# Nanobody recognition of a Bradyrhizobium RNA polymerase alpha C-terminal domain protein

The target was a DNA-directed RNA polymerase subunit alpha C-terminal domain-containing protein from an unclassified Bradyrhizobium.

Target sequence: MRVEAIQFSDETSLDQIDLPPRLRNALKIEGVETVGEVRNMADADLLSFQNLGAASVRHLRQLFGASRSDQRRKGRGGG

Starting nanobody, numbered sequentially along the chain: QVQLQESGGGLVQAGGSLRLSCAASGNTVSGKAYGWYRQAPGKEREFVAAILEGDVTVYADSVKGRFTISRDNAKNTVYLQMNSLKPEDTAVYYCASLEDGYWGQGTQVTVSS

Computed backbone of the complex, before any changes:
């Protein structure tokens, strides 16, 4: 059975989720506060954060889903 | 194709423990994100816990320190150990394959005072 649409809303505060301390601290230092903000960042942007490595970024994508920013790059900015 | 069967729910006194099981078929639990959500009467479903690649675990603040998510890759099963249960933990608990969007039918947990 599929439960649609309500894993996490974009408005969900990261404070409501007990993320591993390294992940939580890295996101807080950069001012990232919501699930929607994580979804709007490219993997490259997250990897630029102090103390965020590839495994941590992969965990964020497993928990919150794919990056909307990386998906937009596929469209070449469509300008 | 992915099927999830929850078990282990029931009635328990406050302060007690239960272990929920989620047997997966049609996909492996190894390396994929699985989790538990719950829904109490009159409330929205809420996140409870997840287990991610490398067995990294994530919990809702409301269950931190009381619940433990784990998995047994050989049995293709995800578990939720629930300790120090409170009446407010009363809900239907759903196992989920978070990356694939598949859910179980749910198992009732009722905590009496």
């Amino acid at each position: 059975m599929r439960v649609e649409a309500i894993q996490f809303s974009d408005e969900t505060s990261l404070d409501q989720i007990d993320l591993p301390p390294r992940l939580r601290n890295a996101l807080k230092i950069e001012g990232v506060e919501t699930v929607g903000e994580v979804r709007n960042m490219a993997d490259a942007d997250l990897l630029s954060f102090q103390n965020l490595g590839a495994a941590s970024v992969r965990h964020l994508r497993q928990l919150f889903g794919a990056s909307r920013s990386d998906q937009r790059r596929k469209g070449r900015g469509g300008g | 194709q992915v099927q999830l069967q929850e078990s282990g729910g029931g009635l328990v006194q406050a302060g007690g423990s239960l272990r929920l099981s989620c047997a997966a078929s049609g996909n492996t639990v190894s390396g994929k994100a699985y989790g538990w959500y719950r829904q109490a009467p009159g409330k929205e479903r809420e996140f409870v816990a997840a287990i991610l690649e490398g067995d990294v675990t994530v919990y809702a603040d409301s269950v931190k320190g009381r619940f433990t998510i784990s998995r047994d890759n050989a049995k293709n099963t995800v578990y939720l150990q629930m300790n120090s249960l409170k009446p407010e933990d009363t809900a239907v608990y759903y196992c989920a394959s978070l990356e694939d969007g598949y859910w179980g039918q749910g198992t009732q947990v009722t905590v009496s005072s």

All structures and effects of mutations described here were computationally predicted, not measured.

## Step 1: G31->S and Y59->H

When G31->S and Y59->H were introduced into the starting nanobody, predicted binding improved. In CDR1, S31 gave up the glycine's marginal contact with target Q62. In CDR2, H59 kept the tyrosine's hydrogen bond to target D18, which joins the two backbones and needs no particular side chain. Framework D61 settled against target Q16 and away from the like-charged D18, possibly easing repulsion, while binder E53 lost its packing against target R58. The double mutant became the running best.

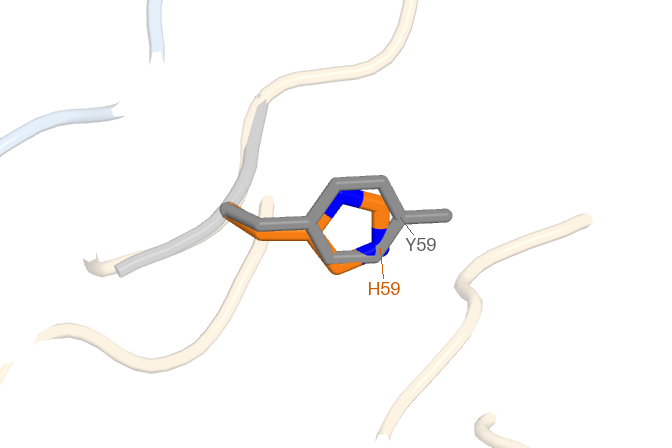
Y59->H, with the old side chain gray and the new one orange; target residues, blue in the close-ups, are too distant to be drawn here. Only one of the repeated predictions is pictured each time, with dashes for its possible hydrogen bonds; the description keeps to bonds found in a majority of the models.

## Step 2: V58->Q and E99->D

For the binder carrying V58->Q and E99->D, predicted association was strongly disfavored relative to the running best. V58 in CDR2 had rested against target L19 and L63, and E99 in CDR3 against target Q62. The mutant could not be placed reliably, so its contacts are unknown. A polar amide may suit the leucines poorly, but the shortened acid could also have contributed. Neither mutation was kept.

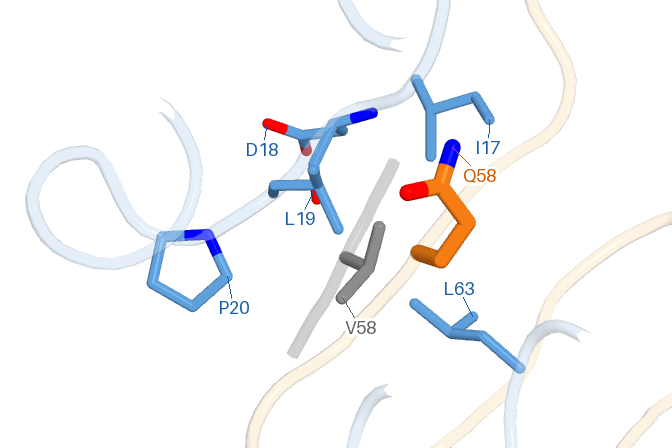
V58->Q beside target I17, D18, L19, P20 and L63.

## Step 3: A33->I and G101->D

After A33->I and G101->D, the binder was predicted to bind far more loosely, and both were discarded. I33 in CDR1 touched target Q62, as alanine had. In CDR3, D101 replaced a glancing contact with target R2 and V3 by a salt bridge to R2. Binder E53 gained a hydrogen bond to Q62, while E99 lost its packing there. These seemingly favorable contacts do not explain so large a decline.

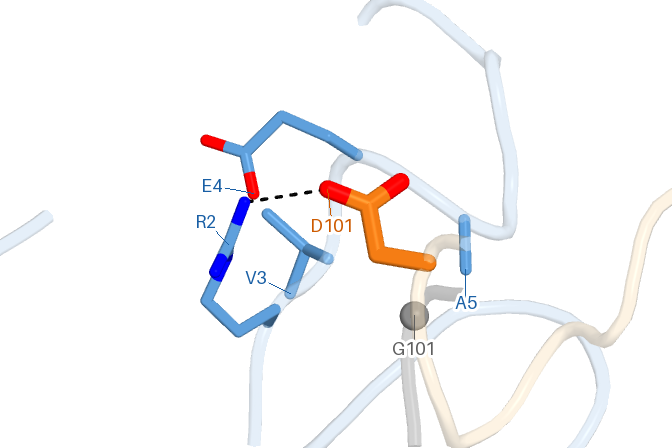
G101->D beside target R2, V3, E4 and A5.

## Step 4: E99->S and Y102->K

When E99->S and Y102->K were introduced into CDR3, predicted binding held steady. The short serine lost the glutamate's contact with target Q62, and the lysine lost the tyrosine's faint contact with target R2. Neither interaction therefore seemed essential. The running best was unchanged.

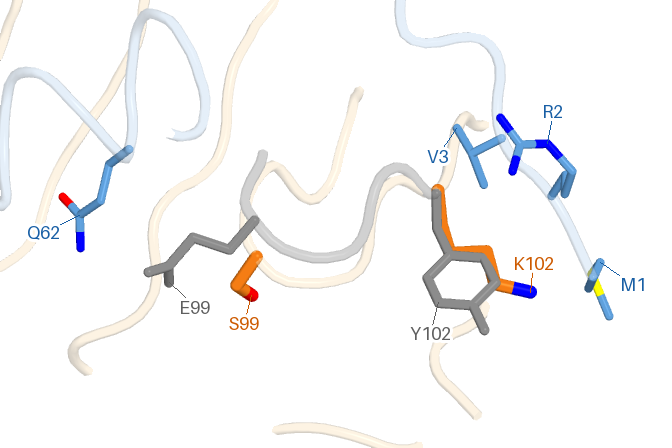
E99->S and Y102->K with target M1, R2, V3 and Q62.

## Step 5: L52->M and T57->I

For the binder carrying L52->M and T57->I, both in CDR2, modelled association was much less favorable than for the running best. M52 lay against target H59 and Q62, as leucine had, and I57 lost the threonine's slight touch on target P20. Flexible methionine may fit this helix less snugly than branched leucine, although the contacts reveal no clear cause. The pair was dropped.

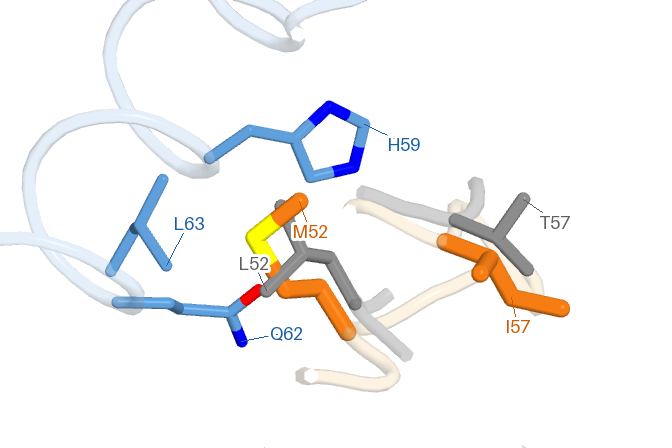
L52->M and T57->I with target H59, Q62 and L63.

## Step 6: V56->P, V58->L and G101->V

After V56->P, V58->L and G101->V, the binder was expected to bind far more weakly, and none was retained. No dependable complex emerged. The original valines had met target H59 (from V56) and L19 and L63 (from V58), while G101 had skimmed target R2 and V3. Proline constrains the backbone, and the other replacements add bulk, so any of them could have disturbed the fit.

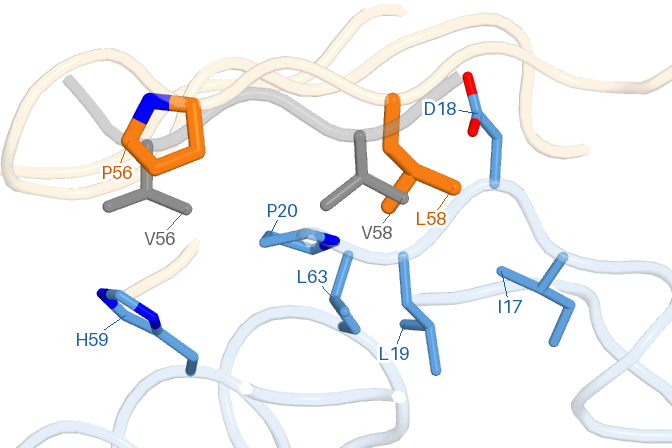
V56->P and V58->L with target I17, D18, L19, P20, H59 and L63.

## Step 7: H59->Y and L98->Y

When H59->Y and L98->Y were introduced, predicted binding declined sharply. The restored binder Y59 kept the backbone bond to target D18. In CDR3, where leucine had grazed target Q62, Y98 only grazed Q62 and L63. Meanwhile, framework Y37 lost its packing with target Q7, as did binder E99 with Q62. The larger ring may have unsettled its neighbors, but the reversion could share the responsibility. Both were rejected.

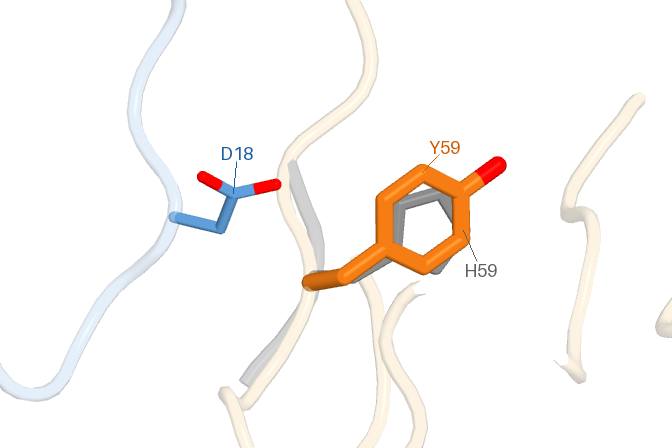
Binder H59->Y beside target D18.

## Step 8: A50->L and G101->A

For the binder carrying A50->L and G101->A, computed association was strongly disfavored, and the running best stood. L50 in CDR2 made no more than alanine's slight contact with target L63, whereas A101 gained packing and a backbone hydrogen bond with target V3. Binder Y37 shifted from target Q7 to I6, and binder W103 and L52 gained contacts with I6 and L63, respectively. However, framework F47 left L63, and D61 lost its backbone bond to target Q16. The new contacts apparently did not repay these losses.

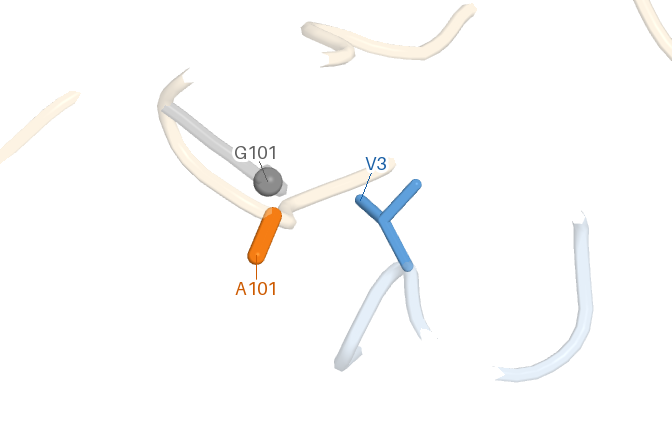
G101->A beside target V3.

## Step 9: S97->T and L98->R

After S97->T and L98->R in CDR3, the binder was predicted to bind more loosely, and neither was adopted. Position 97 made no lasting target contact with either side chain. R98 reached further than leucine, lying against target L63 and hydrogen bonding to the backbone of Q62 and L63. Binder Y37 again exchanged target Q7 for I6. The cost of ordering and desolvating an arginine may have outweighed its new bonds.

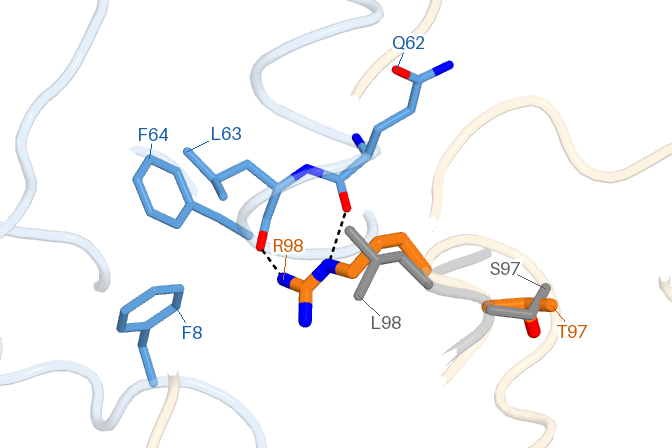
S97->T and L98->R with target F8, Q62, L63 and F64.

## Step 10: V56->F, S97->T and L98->F

When V56->F, S97->T and L98->F were introduced together, modelled binding fell steeply, so the running best remained. F56 extended the valine's contact with target H59 to include P20. F98 leaned on target L63, and T97 stayed clear of the target. Binder Y37 once more lost its packing with target Q7. The aromatic rings found additional surface, but perhaps at the expense of the surrounding fit.

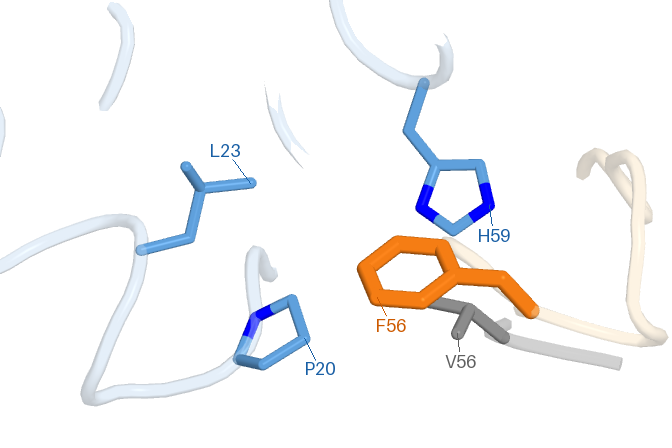
V56->F beside target P20, L23 and H59.

## Step 11: A33->T and L98->F

For the binder carrying A33->T and L98->F, predicted association was disfavored relative to the running best. T33 preserved alanine's packing with target Q62 and added a hydrogen bond, although binder E99 lost its contact there. F98 now met target I6. Its change of partner since step 10 suggested that the ring had no well-defined pocket. This pair was also set aside.

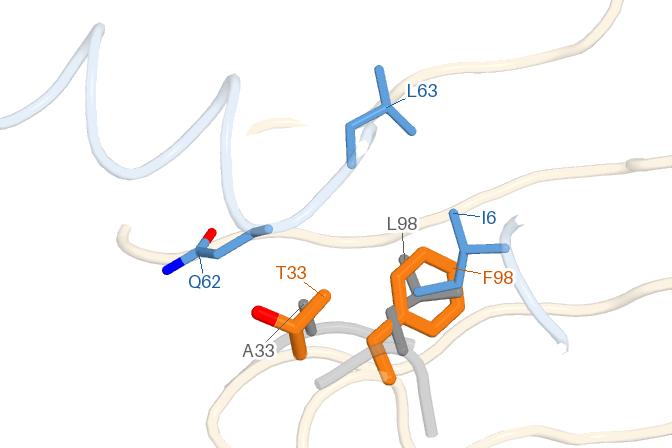
A33->T and L98->F with target I6, Q62 and L63.

## Step 12: E53->D and V56->S

After E53->D and V56->S, the binder was expected to bind much more loosely, and both were abandoned. E53 in CDR2 had formed a salt bridge with target R58 and used its backbone to hydrogen bond with target H59 and Q62, while V56 covered H59. The mutant's position on the target was uncertain. Aspartate keeps the charge with less reach, and serine offers little nonpolar surface, so either could have weakened the hold on this helix.

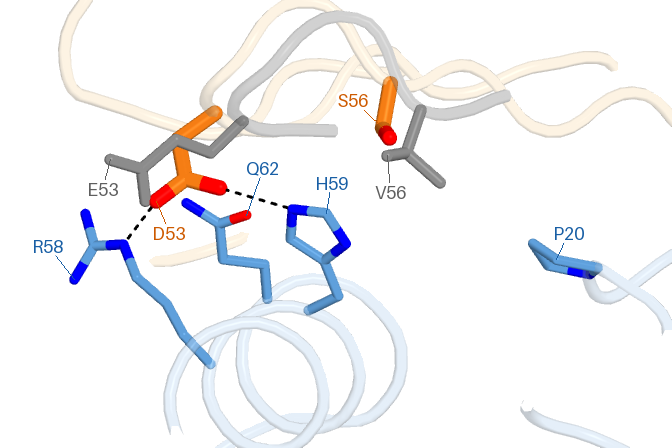
E53->D and V56->S with target P20, R58, H59 and Q62.

## Step 13: V29->I, A33->I and T57->L

When V29->I, A33->I and T57->L were introduced, predicted binding improved, and this variant became the running best. Position 29 in CDR1 remained off the interface, and L57 lost the threonine's light contact with target P20. I33 lay against target Q62, as alanine had. Binder E53 regained packing with target R58 and added a hydrogen bond to Q62, while E99 left Q62 and V58 eased away from target L19 and L63.

Better seating of E53 might have helped. Yet I33 and the same hydrogen bond had accompanied a large decline in step 3, so their value apparently depended on the other mutations.

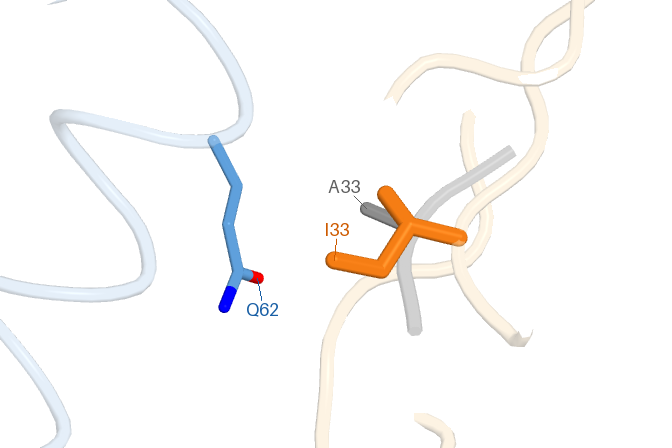
A33->I beside target Q62.

## Step 14: Y34->F and Y102->K

For the binder carrying Y34->F and Y102->K, computed association was favored over the running best, and both were carried forward. Position 34 in CDR1 lost a hydroxyl but had no persistent target contact before or after. K102 gave up the tyrosine's marginal contact with target V3. The contacts do not account for the gain, which may have arisen indirectly through loop conformation.

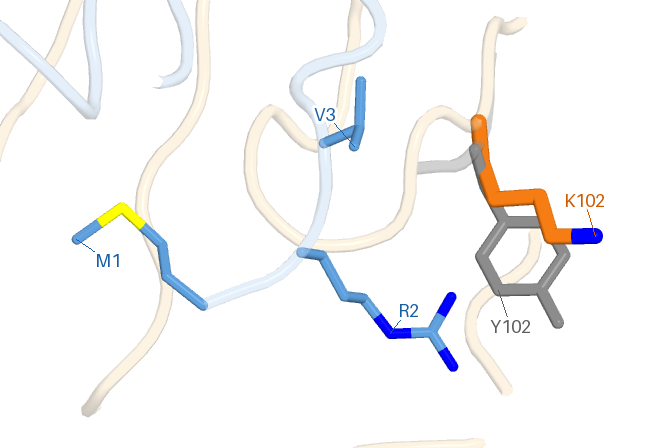
Y102->K beside target M1, R2 and V3.

## Step 15: V58->L and S97->V

After V58->L and S97->V, the binder was expected to bind far more weakly, and the running best was retained. V58 had sat lightly against target I17 through P20 and L63, whereas S97 had made no stable contact. The mutant yielded no trustworthy binding arrangement. As in step 6, leucine may have been too bulky at position 58, although V97 could have altered CDR3.

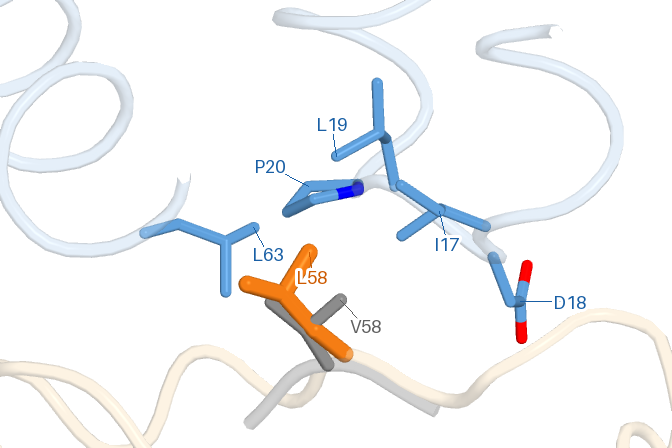
V58->L beside target I17, D18, L19, P20 and L63.

## Step 16: S31->G and G101->D

When S31->G and G101->D were introduced, modelled binding stayed about the same, and neither was taken forward. Position 31 remained away from the target. Unlike the glycine it replaced, D101 formed a salt bridge with target R2 and a hydrogen bond to the backbone of V3, but it also approached the negative target E4. Attraction and repulsion may have offset each other. As in step 3, the salt bridge brought no net gain.

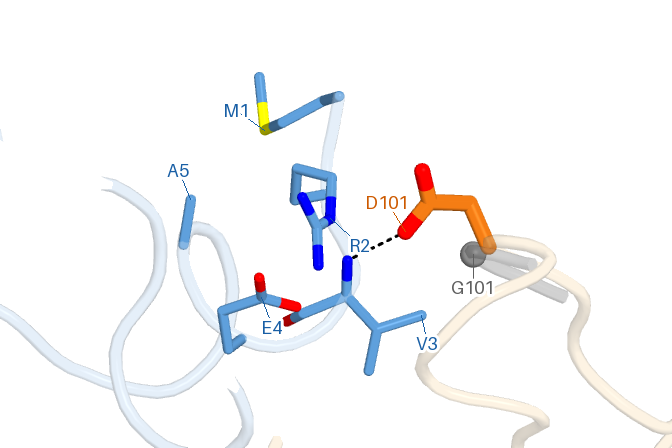
G101->D beside target M1, R2, V3, E4 and A5.

## Step 17: I33->Q and V56->L

For the binder carrying I33->Q and V56->L, predicted association was heavily disfavored, and the pair was discarded. Q33 maintained the contact with target Q62. L56, like the earlier phenylalanine, reached target P20 as well as H59. Every replacement of V56 had accompanied a large decline, hinting that its compact, branched shape mattered, though it was never changed alone.

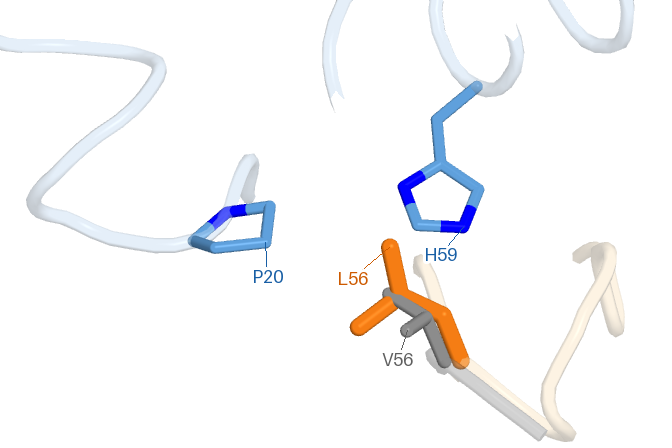
V56->L beside target P20 and H59.

## Step 18: E53->S and G101->F

After E53->S and G101->F, the binder was predicted to bind more loosely, and neither was kept. S53 preserved the backbone bonds to target H59 and Q62 and hydrogen bonded to both through its hydroxyl, but lost the packing and salt bridge with target R58. F101 newly contacted target V3, and binder Y37 gained a hydrogen bond to target Q7. Together with step 12, this suggested that position 53 benefits from both glutamate's charge and its length.

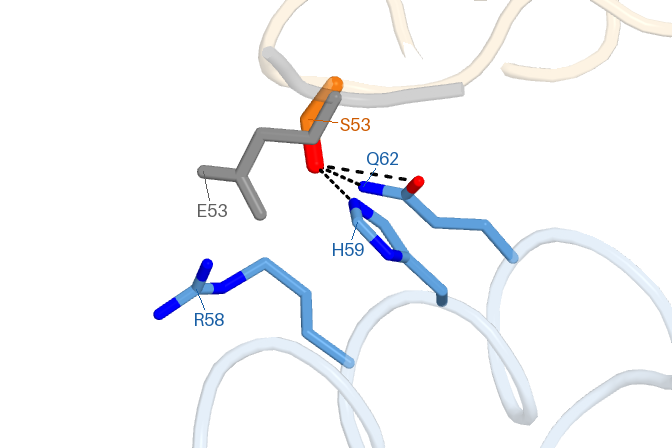
E53->S beside target R58, H59 and Q62.

## Step 19: V58->A and G101->N

When V58->A and G101->N were introduced, predicted binding dropped markedly, leaving the running best in place. The complex could not be modelled with confidence. Alanine trimmed the side chain facing target L19 and L63, while asparagine replaced a flexible glycine with no regular target contact. Smaller, larger and polar replacements of V58 had now all fared badly, consistent with a narrow requirement for size and shape, although each came with other mutations.

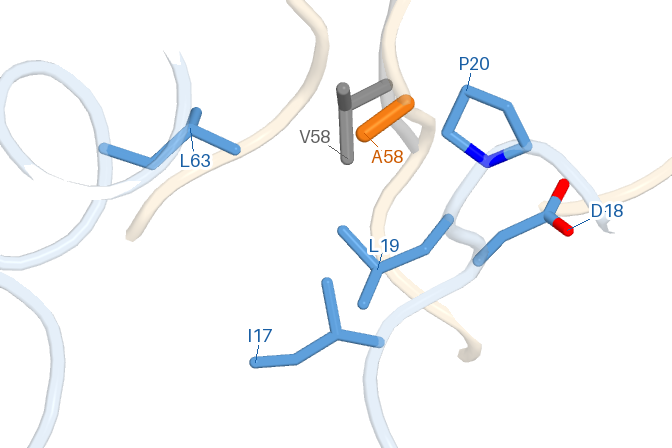
V58->A beside target I17, D18, L19, P20 and L63.

## What the predictions favor for this target

The best design was that of step 14, with predicted binding far better than at the start and a confidently modelled interface. It carried V29->I, G31->S, A33->I, Y34->F, T57->L, Y59->H and Y102->K.

Final sequence: QVQLQESGGGLVQAGGSLRLSCAASGNTISSKIFGWYRQAPGKEREFVAAILEGDVLVHADSVKGRFTISRDNAKNTVYLQMNSLKPEDTAVYYCASLEDGKWGQGTQVTVSS

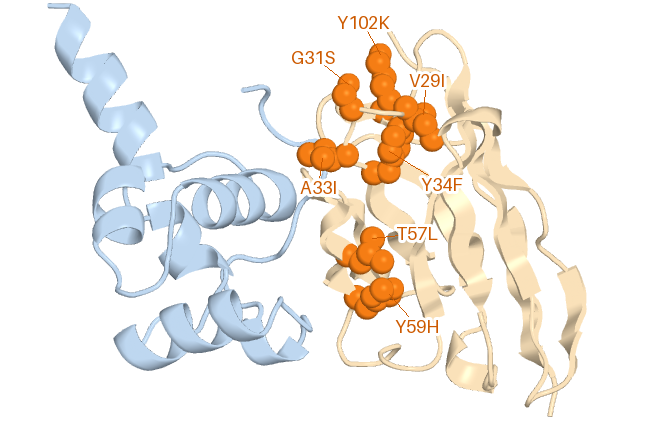
The final complex, with the target pale blue, the binder pale orange and the side chains that differ from the start shown as orange spheres.

The predictions favored a close fit to the target helix bearing R58, H59, Q62 and L63. On the binder, this meant a long acidic side chain at 53 to pair with R58, and branched nonpolar residues at 52 and 56 against target H59. Binder I33 met Q62, and aromatic F47 covered target F8 and L63. At the target's Q16 to D18 stretch, binder H59 and D61 supplied backbone hydrogen bonds, and the positive binder K64 paired with D18.

Since no mutation was tested alone, individual preferences remain inferences. The predictions argued against replacing binder V56 or V58, shortening E53, or putting an aromatic residue or arginine at 98. New contacts from position 101 to target R2 and V3 brought no net benefit. The favored designs preserved the central contacts and mostly changed residues at their margins.